Editing a minibinder against a Roadblock/LAMTOR2 domain

An arginine stood out at this site, in the short loop joining a target helix to the strand edge with which the binder paired. The target was a Roadblock/LAMTOR2 domain-containing protein from Actinomycetota, possibly one domain of it. All structures and outcomes here were computed, and none was measured.

Target sequence: MSSILRELRSSLQEIEAAVLISSDAMALASDVSGEADEEMIGALSASVLSMGERAAKDLNRGSLEQVIIKGENGYLLLVHCGPDALLSMLVRPEAKLGVVFMEARRTAEELAKLFQ

Starting binder sequence: MEPLEVEVVLNNGESGVFVAESERELIEIILEAARRSPGNEFDVWVYFDVGNVEIILNFRAEFEGPTEEEARRLAENILEYVEFFRRALQ

Backbone model:
Amino acid sequence: MSSILRELRSSLQEIEAAVLISSDAMALASDVSGEADEEMIGALSASVLSMGERAAKDLNRGSLEQVIIKGENGYLLLVHCGPDALLSMLVRPEAKLGVVFMEARRTAEELAKLFQ
Amino acid sequence: MEPLEVEVVLNNGESGVFVAESERELIEIILEAARRSPGNEFDVWVYFDVGNVEIILNFRAEFEGPTEEEARRLAENILEYVEFFRRALQ
Repeated sequence: MSSILRELRSSLQEIEAAVLISSDAMALASDVSGEADEEMIGALSASVLSMGERAAKDLNRGSLEQVIIKGENGYLLLVHCGPDALLSMLVRPEAKLGVVFMEARRTAEELAKLFQ
Repeated sequence: MEPLEVEVVLNNGESGVFVAESERELIEIILEAARRSPGNEFDVWVYFDVGNVEIILNFRAEFEGPTEEEARRLAENILEYVEFFRRALQ
């Protein structure tokens, strides 16, 4: 799994960190350069997954597909990787987010096959 | 409730941007999007700030019939996430 994240970051250098987070807040894989705050990324991702599980139990309420958090120094992007994990990425502010999301969704689909 | 910027993107590519100042207004925006979108399937993008950080959420909706009940359920889900991020990033 980490080699797949490394390939993603190699293809899109704007991605400073890629972390696959499970619903129990564990990093299943990571590829990080430098100063990423993996603990904050993990906690936030696990909470988003937990809320999705609660929502799914009761209703056809639509599904949260993506989260973008735009800060002063870039983006934190969360994309679902199957029902039980999030692909979380720290991205530089100059990134073309459409390109990043396209590659991230493809990578998330590849990673999700490994959970089967 | 604080105003929430809402963008709907329909399956036919049509889109619109609205501001919801209440849960009722959010429900109405969603219901109209569902009625107008082919197959009652559409995306909702929600934009809001927490301090100096901007949060953008994307929801995919797949309604069976464009009903107020389905629109209300999606609106409630959206607002739960909005409140979560407001608390988590404060």

In the 90-residue starting design, the fourth strand formed backbone hydrogen bonds with the target between Ser63 and Lys70, and the second helix lay against the target's helix and the loop bearing Arg61. Each round edited the best design so far, called the working design, and was judged against it.

1. The Y81W edit, in the binder's second helix, was predicted to be neutral for binding. Tyr81 had rested on the target's Met51 and Leu64 and hydrogen-bonded to the backbone of Gly52. Tryptophan gave up that bond but extended its packing to Val48 and Gly52, perhaps an even trade. The starting design was retained.

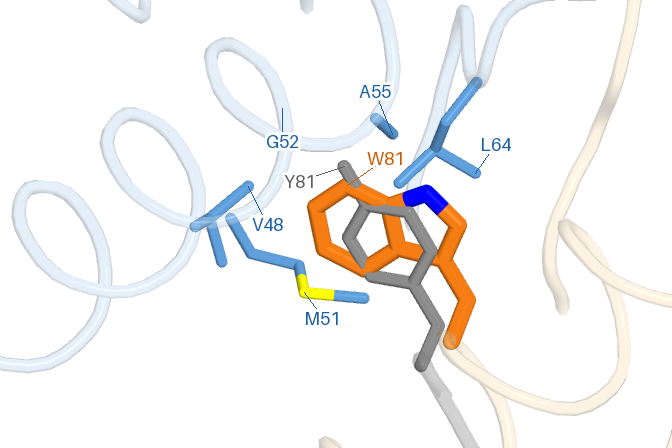
Y81W beside the target's Val48, Met51, Gly52 and Leu64, with the old side chain gray, the new one orange and target residues blue. Only one of the repeated predictions is pictured each time, with dashes for its possible hydrogen bonds; a bond that most other predictions lack is treated as absent in the text.

2. Modelling suggested that F59Y and R60Y, both in the pairing strand, hindered recognition of the target. The tyrosines kept their predecessors' contacts with the target's Ser63, Leu64 and Glu65. Nearby, however, binder Leu57 left Leu64, and Glu62 and Glu64 replaced Arg73 and Leu74 against the target's Arg61. Neither edit could be singled out, and both were dropped.

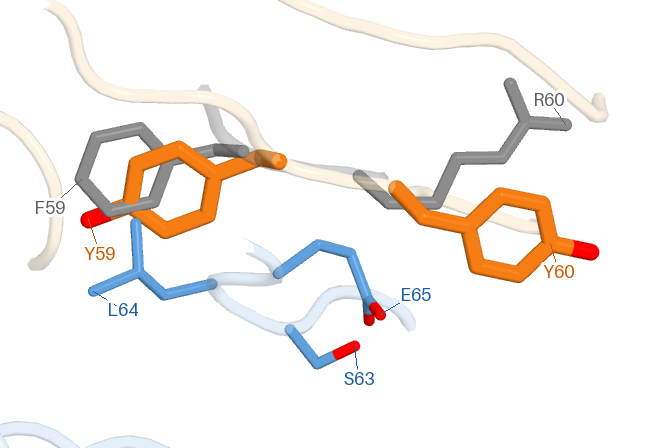
F59Y and R60Y beside the target's Ser63, Leu64 and Glu65.

3. Predicted binding under R73W, in the second helix, was improved. Arginine had lain against the target's Arg61, pairing like charges. Tryptophan spread over Ala55 and the stretch from Asp58 to Gly62, while binder residues 62 to 64 also engaged Arg61. A broad, uncharged ring probably suited this turn at the end of the target's helix. The variant became the working design.

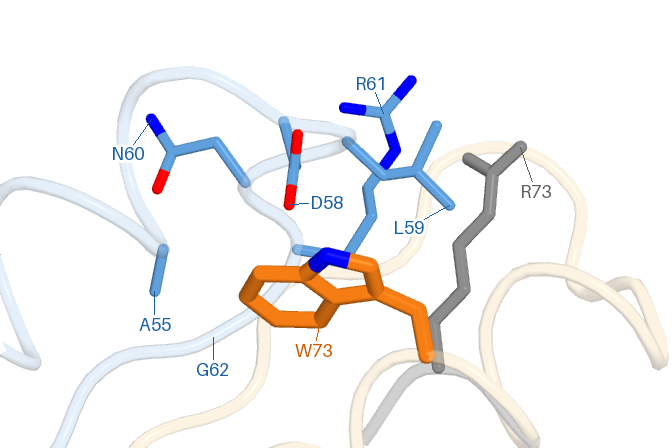
R73W beside the target's Ala55 and Asp58 through Gly62.

4. In the next round, the loop edit E64P was a predicted setback. Binder Glu64 had packed against the target's Arg61 and formed a salt bridge with it. Proline made no lasting contact, and the backbone hydrogen bond from binder Glu62 to Arg61 also disappeared. Lost charge pairing, a constrained backbone or both could have been responsible. Glu64 stayed.

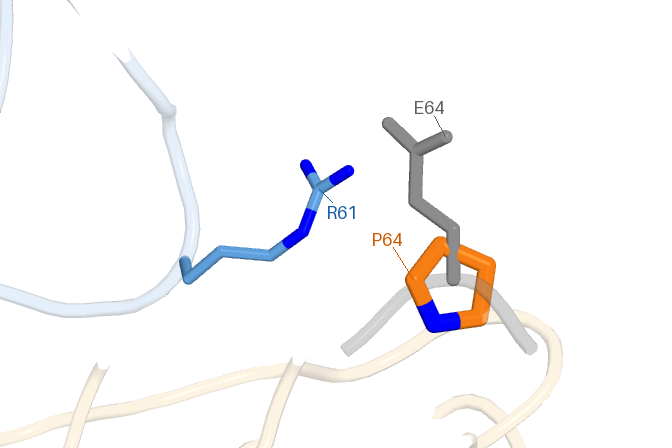
E64P beside the target's Arg61.

5. The variant with V53L and L57F in the pairing strand was a stronger predicted binder than the working design. Leu53 reached the target's Ile69, which valine had only grazed, and Phe57 covered Leu64 and Val67 as leucine had. Binder Phe59 and Phe85 gained contacts with Gly62 and Ile69, respectively. The larger side chains plausibly filled this hydrophobic surface better, although their contributions were not separated. Both were carried forward.

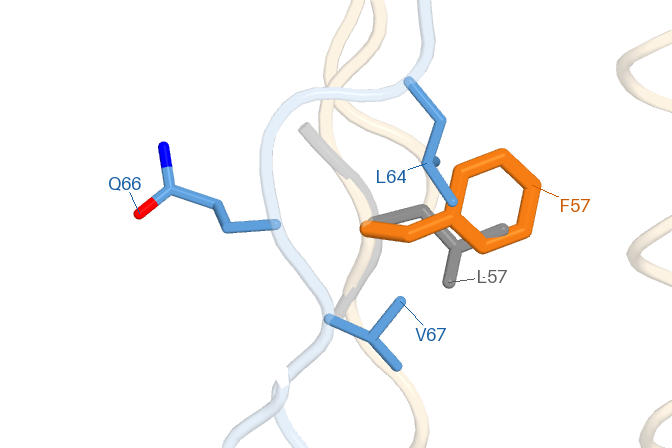
L57F beside the target's Leu64, Gln66 and Val67.

6. Introduced together, N52D in a loop and E80R in the second helix left the computed affinity about the same. Position 52 only brushed the target's Lys70 with either side chain. Arg80 lost the salt bridge that glutamate had made with the target's Arg54, along with most of its contact with Met51. That bridge may have been worth little, as exposed ones often are. Neither edit was kept.

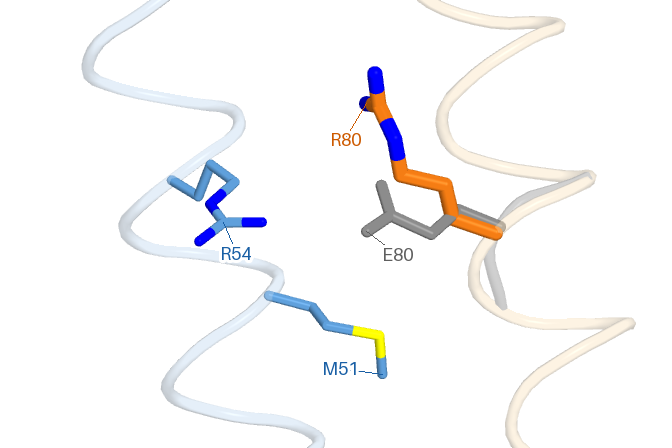
E80R beside the target's Met51 and Arg54.

7. Combining the strand edit I55V with E80R was predicted to make little difference to binding. The shorter valine drew back from the target's Ile69, and Arg80 again gave up the bridge to Arg54 and the packing on Met51. A similar result with a different accompanying edit strengthened the inference that Glu80 was dispensable. The working design stood.

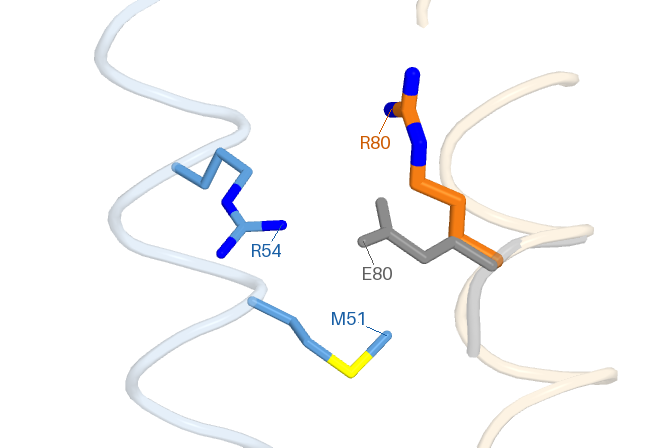
E80R beside the target's Met51 and Arg54.

8. The model indicated that F84E, in the second helix, impaired recognition of the target. Phe84 had covered Leu44, Ser47 and Met51 on the target's helix. Glutamate hydrogen-bonded to Ser47 and still touched Met51, but lost Leu44, and binder Phe85 shifted from Ile69 to Leu44. The new bond apparently could not repay the cost of replacing a ring with a charge on a largely nonpolar surface. The edit was discarded.

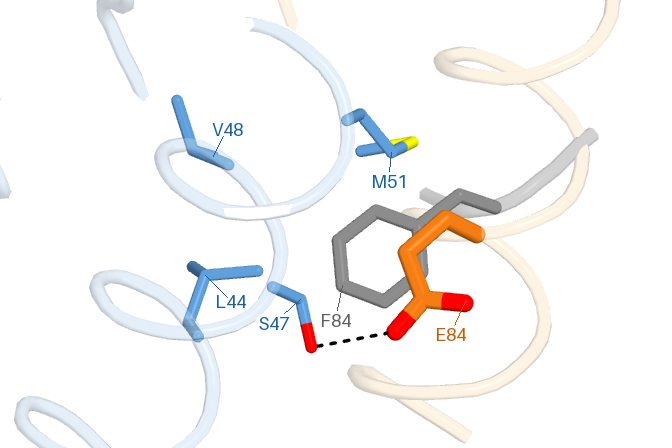
F84E beside the target's Leu44, Ser47, Val48 and Met51.

9. Under I55V alone, predicted binding was essentially preserved. This time valine packed against the target's Ile69, as isoleucine had. Both residues are hydrophobic, β-branched and well suited to strands, which probably explained why one carbon could be spared. With no clear gain, Ile55 remained.

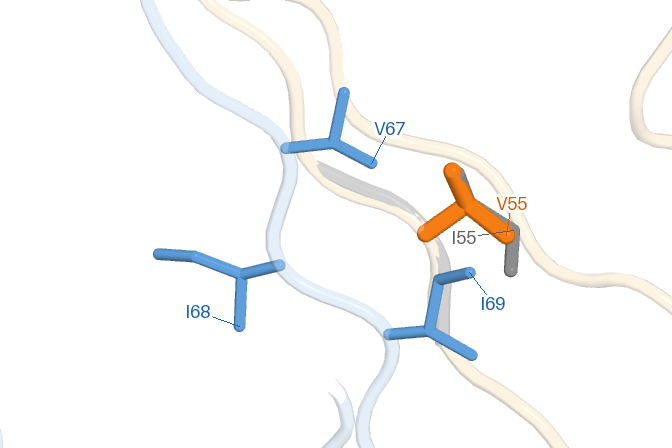
I55V beside the target's Val67, Ile68 and Ile69.

10. Together, F57Y in the strand and E64L in the loop amounted to a large predicted setback. Phe57 had sat on the target's Leu64 and Val67, and Glu64 had paired with Arg61. The variant could not be placed reliably on the target, so its contacts were unknown. Burying a hydroxyl and removing a salt bridge were both possible causes. The pair was rejected.

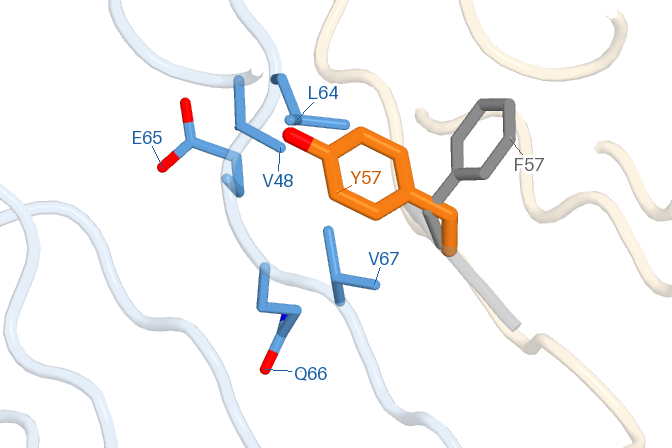
F57Y, laid onto the earlier design's pose, beside the target's Val48, Leu64 and Val67.

11. With the strand edits L53F and F59I, the design was a far weaker predicted binder. Phe53 kept leucine's contact with the target's Ile69 and added Gly71, whereas Ile59 held Gly62 and Leu64 but lost Ser63. Binder Trp73 also slipped from Ala55 and Arg61. The ring of Phe59 may have helped to seat the tryptophan, but crowding by Phe53 could not be excluded. Neither edit was adopted.

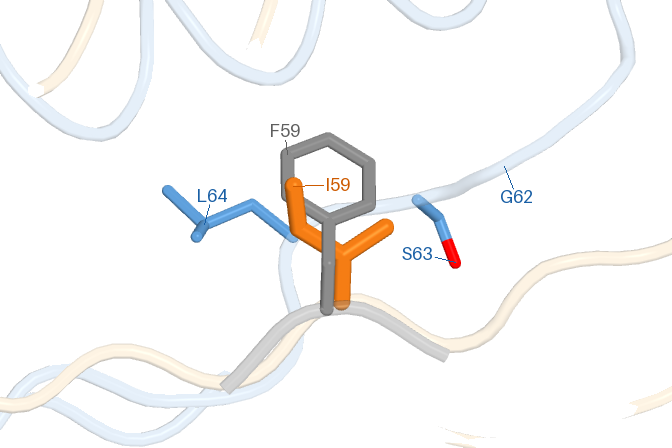
F59I beside the target's Gly62, Ser63 and Leu64.

12. Introducing I56S into the strand and L89Y into the second helix lowered the expected affinity sharply. Ser56 maintained the backbone pairing with the target's Ile68, while Tyr89 kept only Ile69 of leucine's hold on Leu44 and Ile69. Binder Phe59 and Trp73 lost the target's Gly62, and Glu80 lost Met51. These changes did not fully explain so large a fall, although serine may have destabilized the strand. Both edits were set aside.

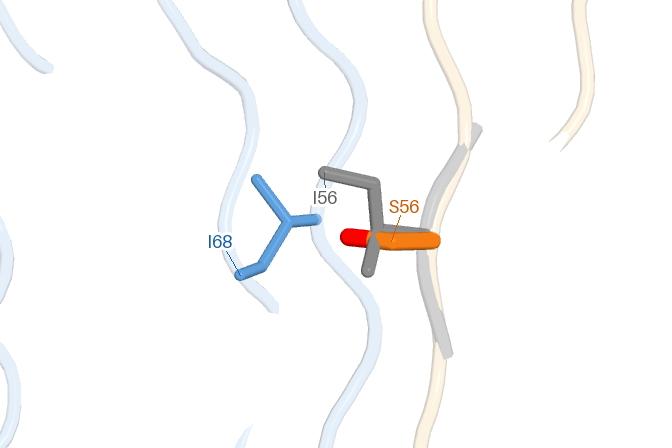
I56S beside the target's Ile68.

13. The pairing of I55N in the strand with E69F in the second helix was predicted to hurt binding severely. Ile55 had packed on the target's Ile69, whereas binder Glu69 had scarcely reached Leu59. No dependable arrangement of the complex emerged. Since valine had been tolerated at position 55, asparagine's polarity was a reasonable suspect, but E69F was never tested alone. The working design was unchanged.

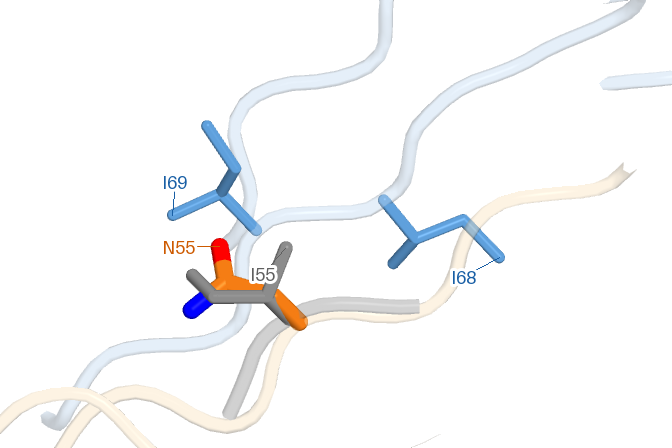
I55N, laid onto the earlier design's pose, beside the target's Ile68 and Ile69.

14. According to the model, W73R, which restored the original helix residue, weakened recognition of the target. Tryptophan had covered the target's Asp58 to Gly62 and Ala55, hydrogen-bonding to the backbone of the latter. Arginine formed hydrogen bonds with Asp58 and Asn60 but lost the broad packing. As in round 3, the ring's coverage seemed to be what mattered, and Trp73 stayed.

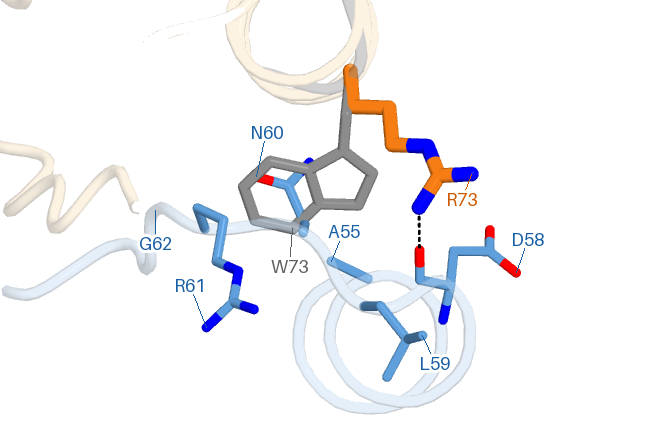
W73R beside the target's Ala55 and Asp58 through Gly62.

15. Predicted binding under F57V in the strand and W73N in the helix was greatly impaired. Val57 still touched the target's Val67 but no longer reached Leu64, and Asn73 retained only Leu59 of the surface that tryptophan had covered. New contacts from binder Asn77, Tyr81 and Phe84 apparently did not make up for shrinking two aromatic side chains at once. Both edits were dropped.

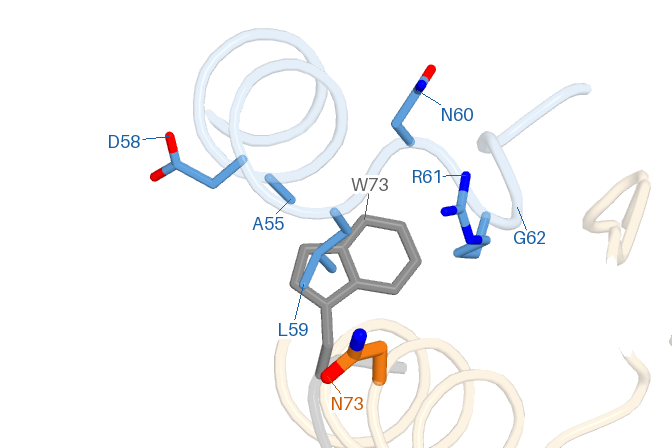
W73N beside the target's Ala55 and Asp58 through Gly62.

16. The strand edit F57I, joined by the loop edit F63M, was a predicted setback. Ile57 kept the target's Leu64 but lost Val67. Met63 made only glancing contact with the target's Arg61, on which phenylalanine had packed, and binder Glu64 lost its packing there too. Either edit could have mattered, though neither β-branched residue tried at position 57 had spanned Leu64 and Val67. The pair was not kept.

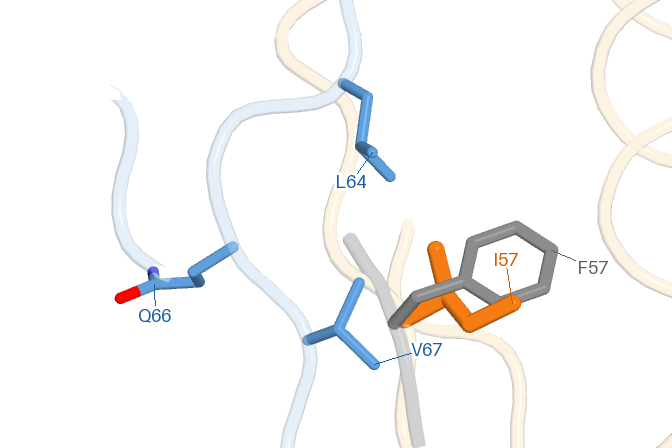
F57I beside the target's Leu64, Gln66 and Val67.

17. The E62W variant, edited at the end of the pairing strand, was a roughly equivalent predicted binder. Tryptophan preserved glutamate's backbone bond with the target's Arg61, added a hydrogen bond to the Asn60 backbone and packed along Arg61 to Ser63, while binder Phe85 lost Ile69. The contacts did not show why the extra coverage brought no gain. Glu62 was retained.

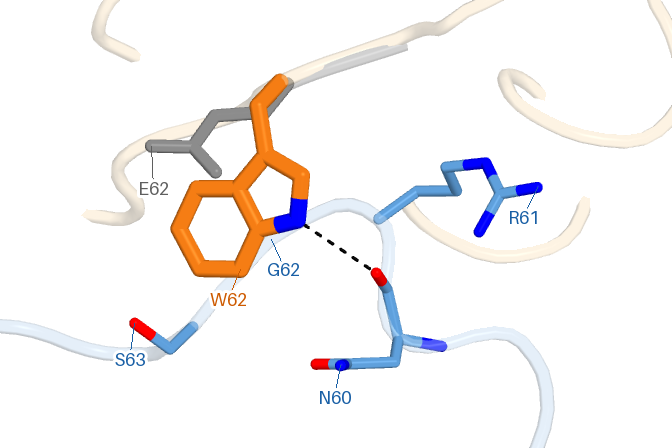
E62W beside the target's Asn60, Arg61, Gly62 and Ser63.

The best design overall was that of round 5, carrying V53L, L57F and R73W. Its predicted binding was far better than that of the start, and its interface was modelled with confidence.

Final binder sequence: MEPLEVEVVLNNGESGVFVAESERELIEIILEAARRSPGNEFDVWVYFDVGNLEIIFNFRAEFEGPTEEEARWLAENILEYVEFFRRALQ

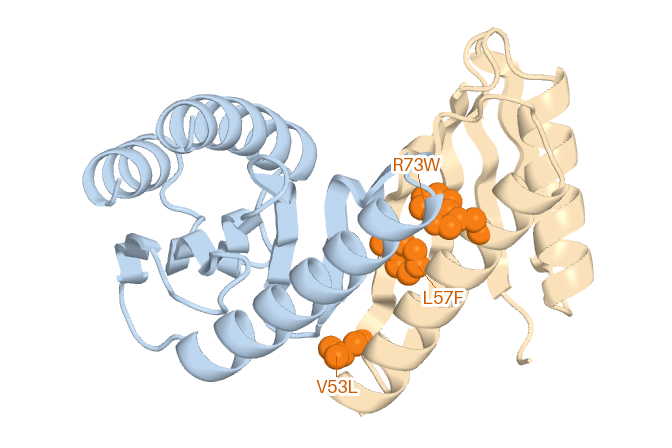
The final complex, with the target pale blue, the binder pale orange and the side chains that differ from the start as orange spheres.

The predictions favored a binder strand paired with the target's edge from Arg61 to Lys70 and lined with hydrophobic side chains. Leu53 and either isoleucine or valine at position 55 met the target's Ile69, Phe57 spanned Leu64 and Val67, and Phe59 covered Gly62 to Leu64. On the binder's helix, the clearest preferences were tryptophan at 73, over the target's helix end and loop, and phenylalanine over glutamate at 84, against Leu44 and Met51. Tyrosine or tryptophan at 81, with Phe85 and Leu89, completed the nonpolar face. Around the target's Arg61, the favored design placed Phe63 and the acidic Glu64 and Glu70, whereas binder positions 52, 62 and 80 tolerated the changes tried.

The predictions argued against arginine at 73, proline at 64 and glutamate at 84. Less certainly, because these edits came in pairs, they disfavored small polar residues at 55, 56 and 73, tyrosine or β-branched residues at 57, and replacing Phe59, Phe63 or Leu89. Overall, they favored close hydrophobic and aromatic packing over trading it for hydrogen bonds.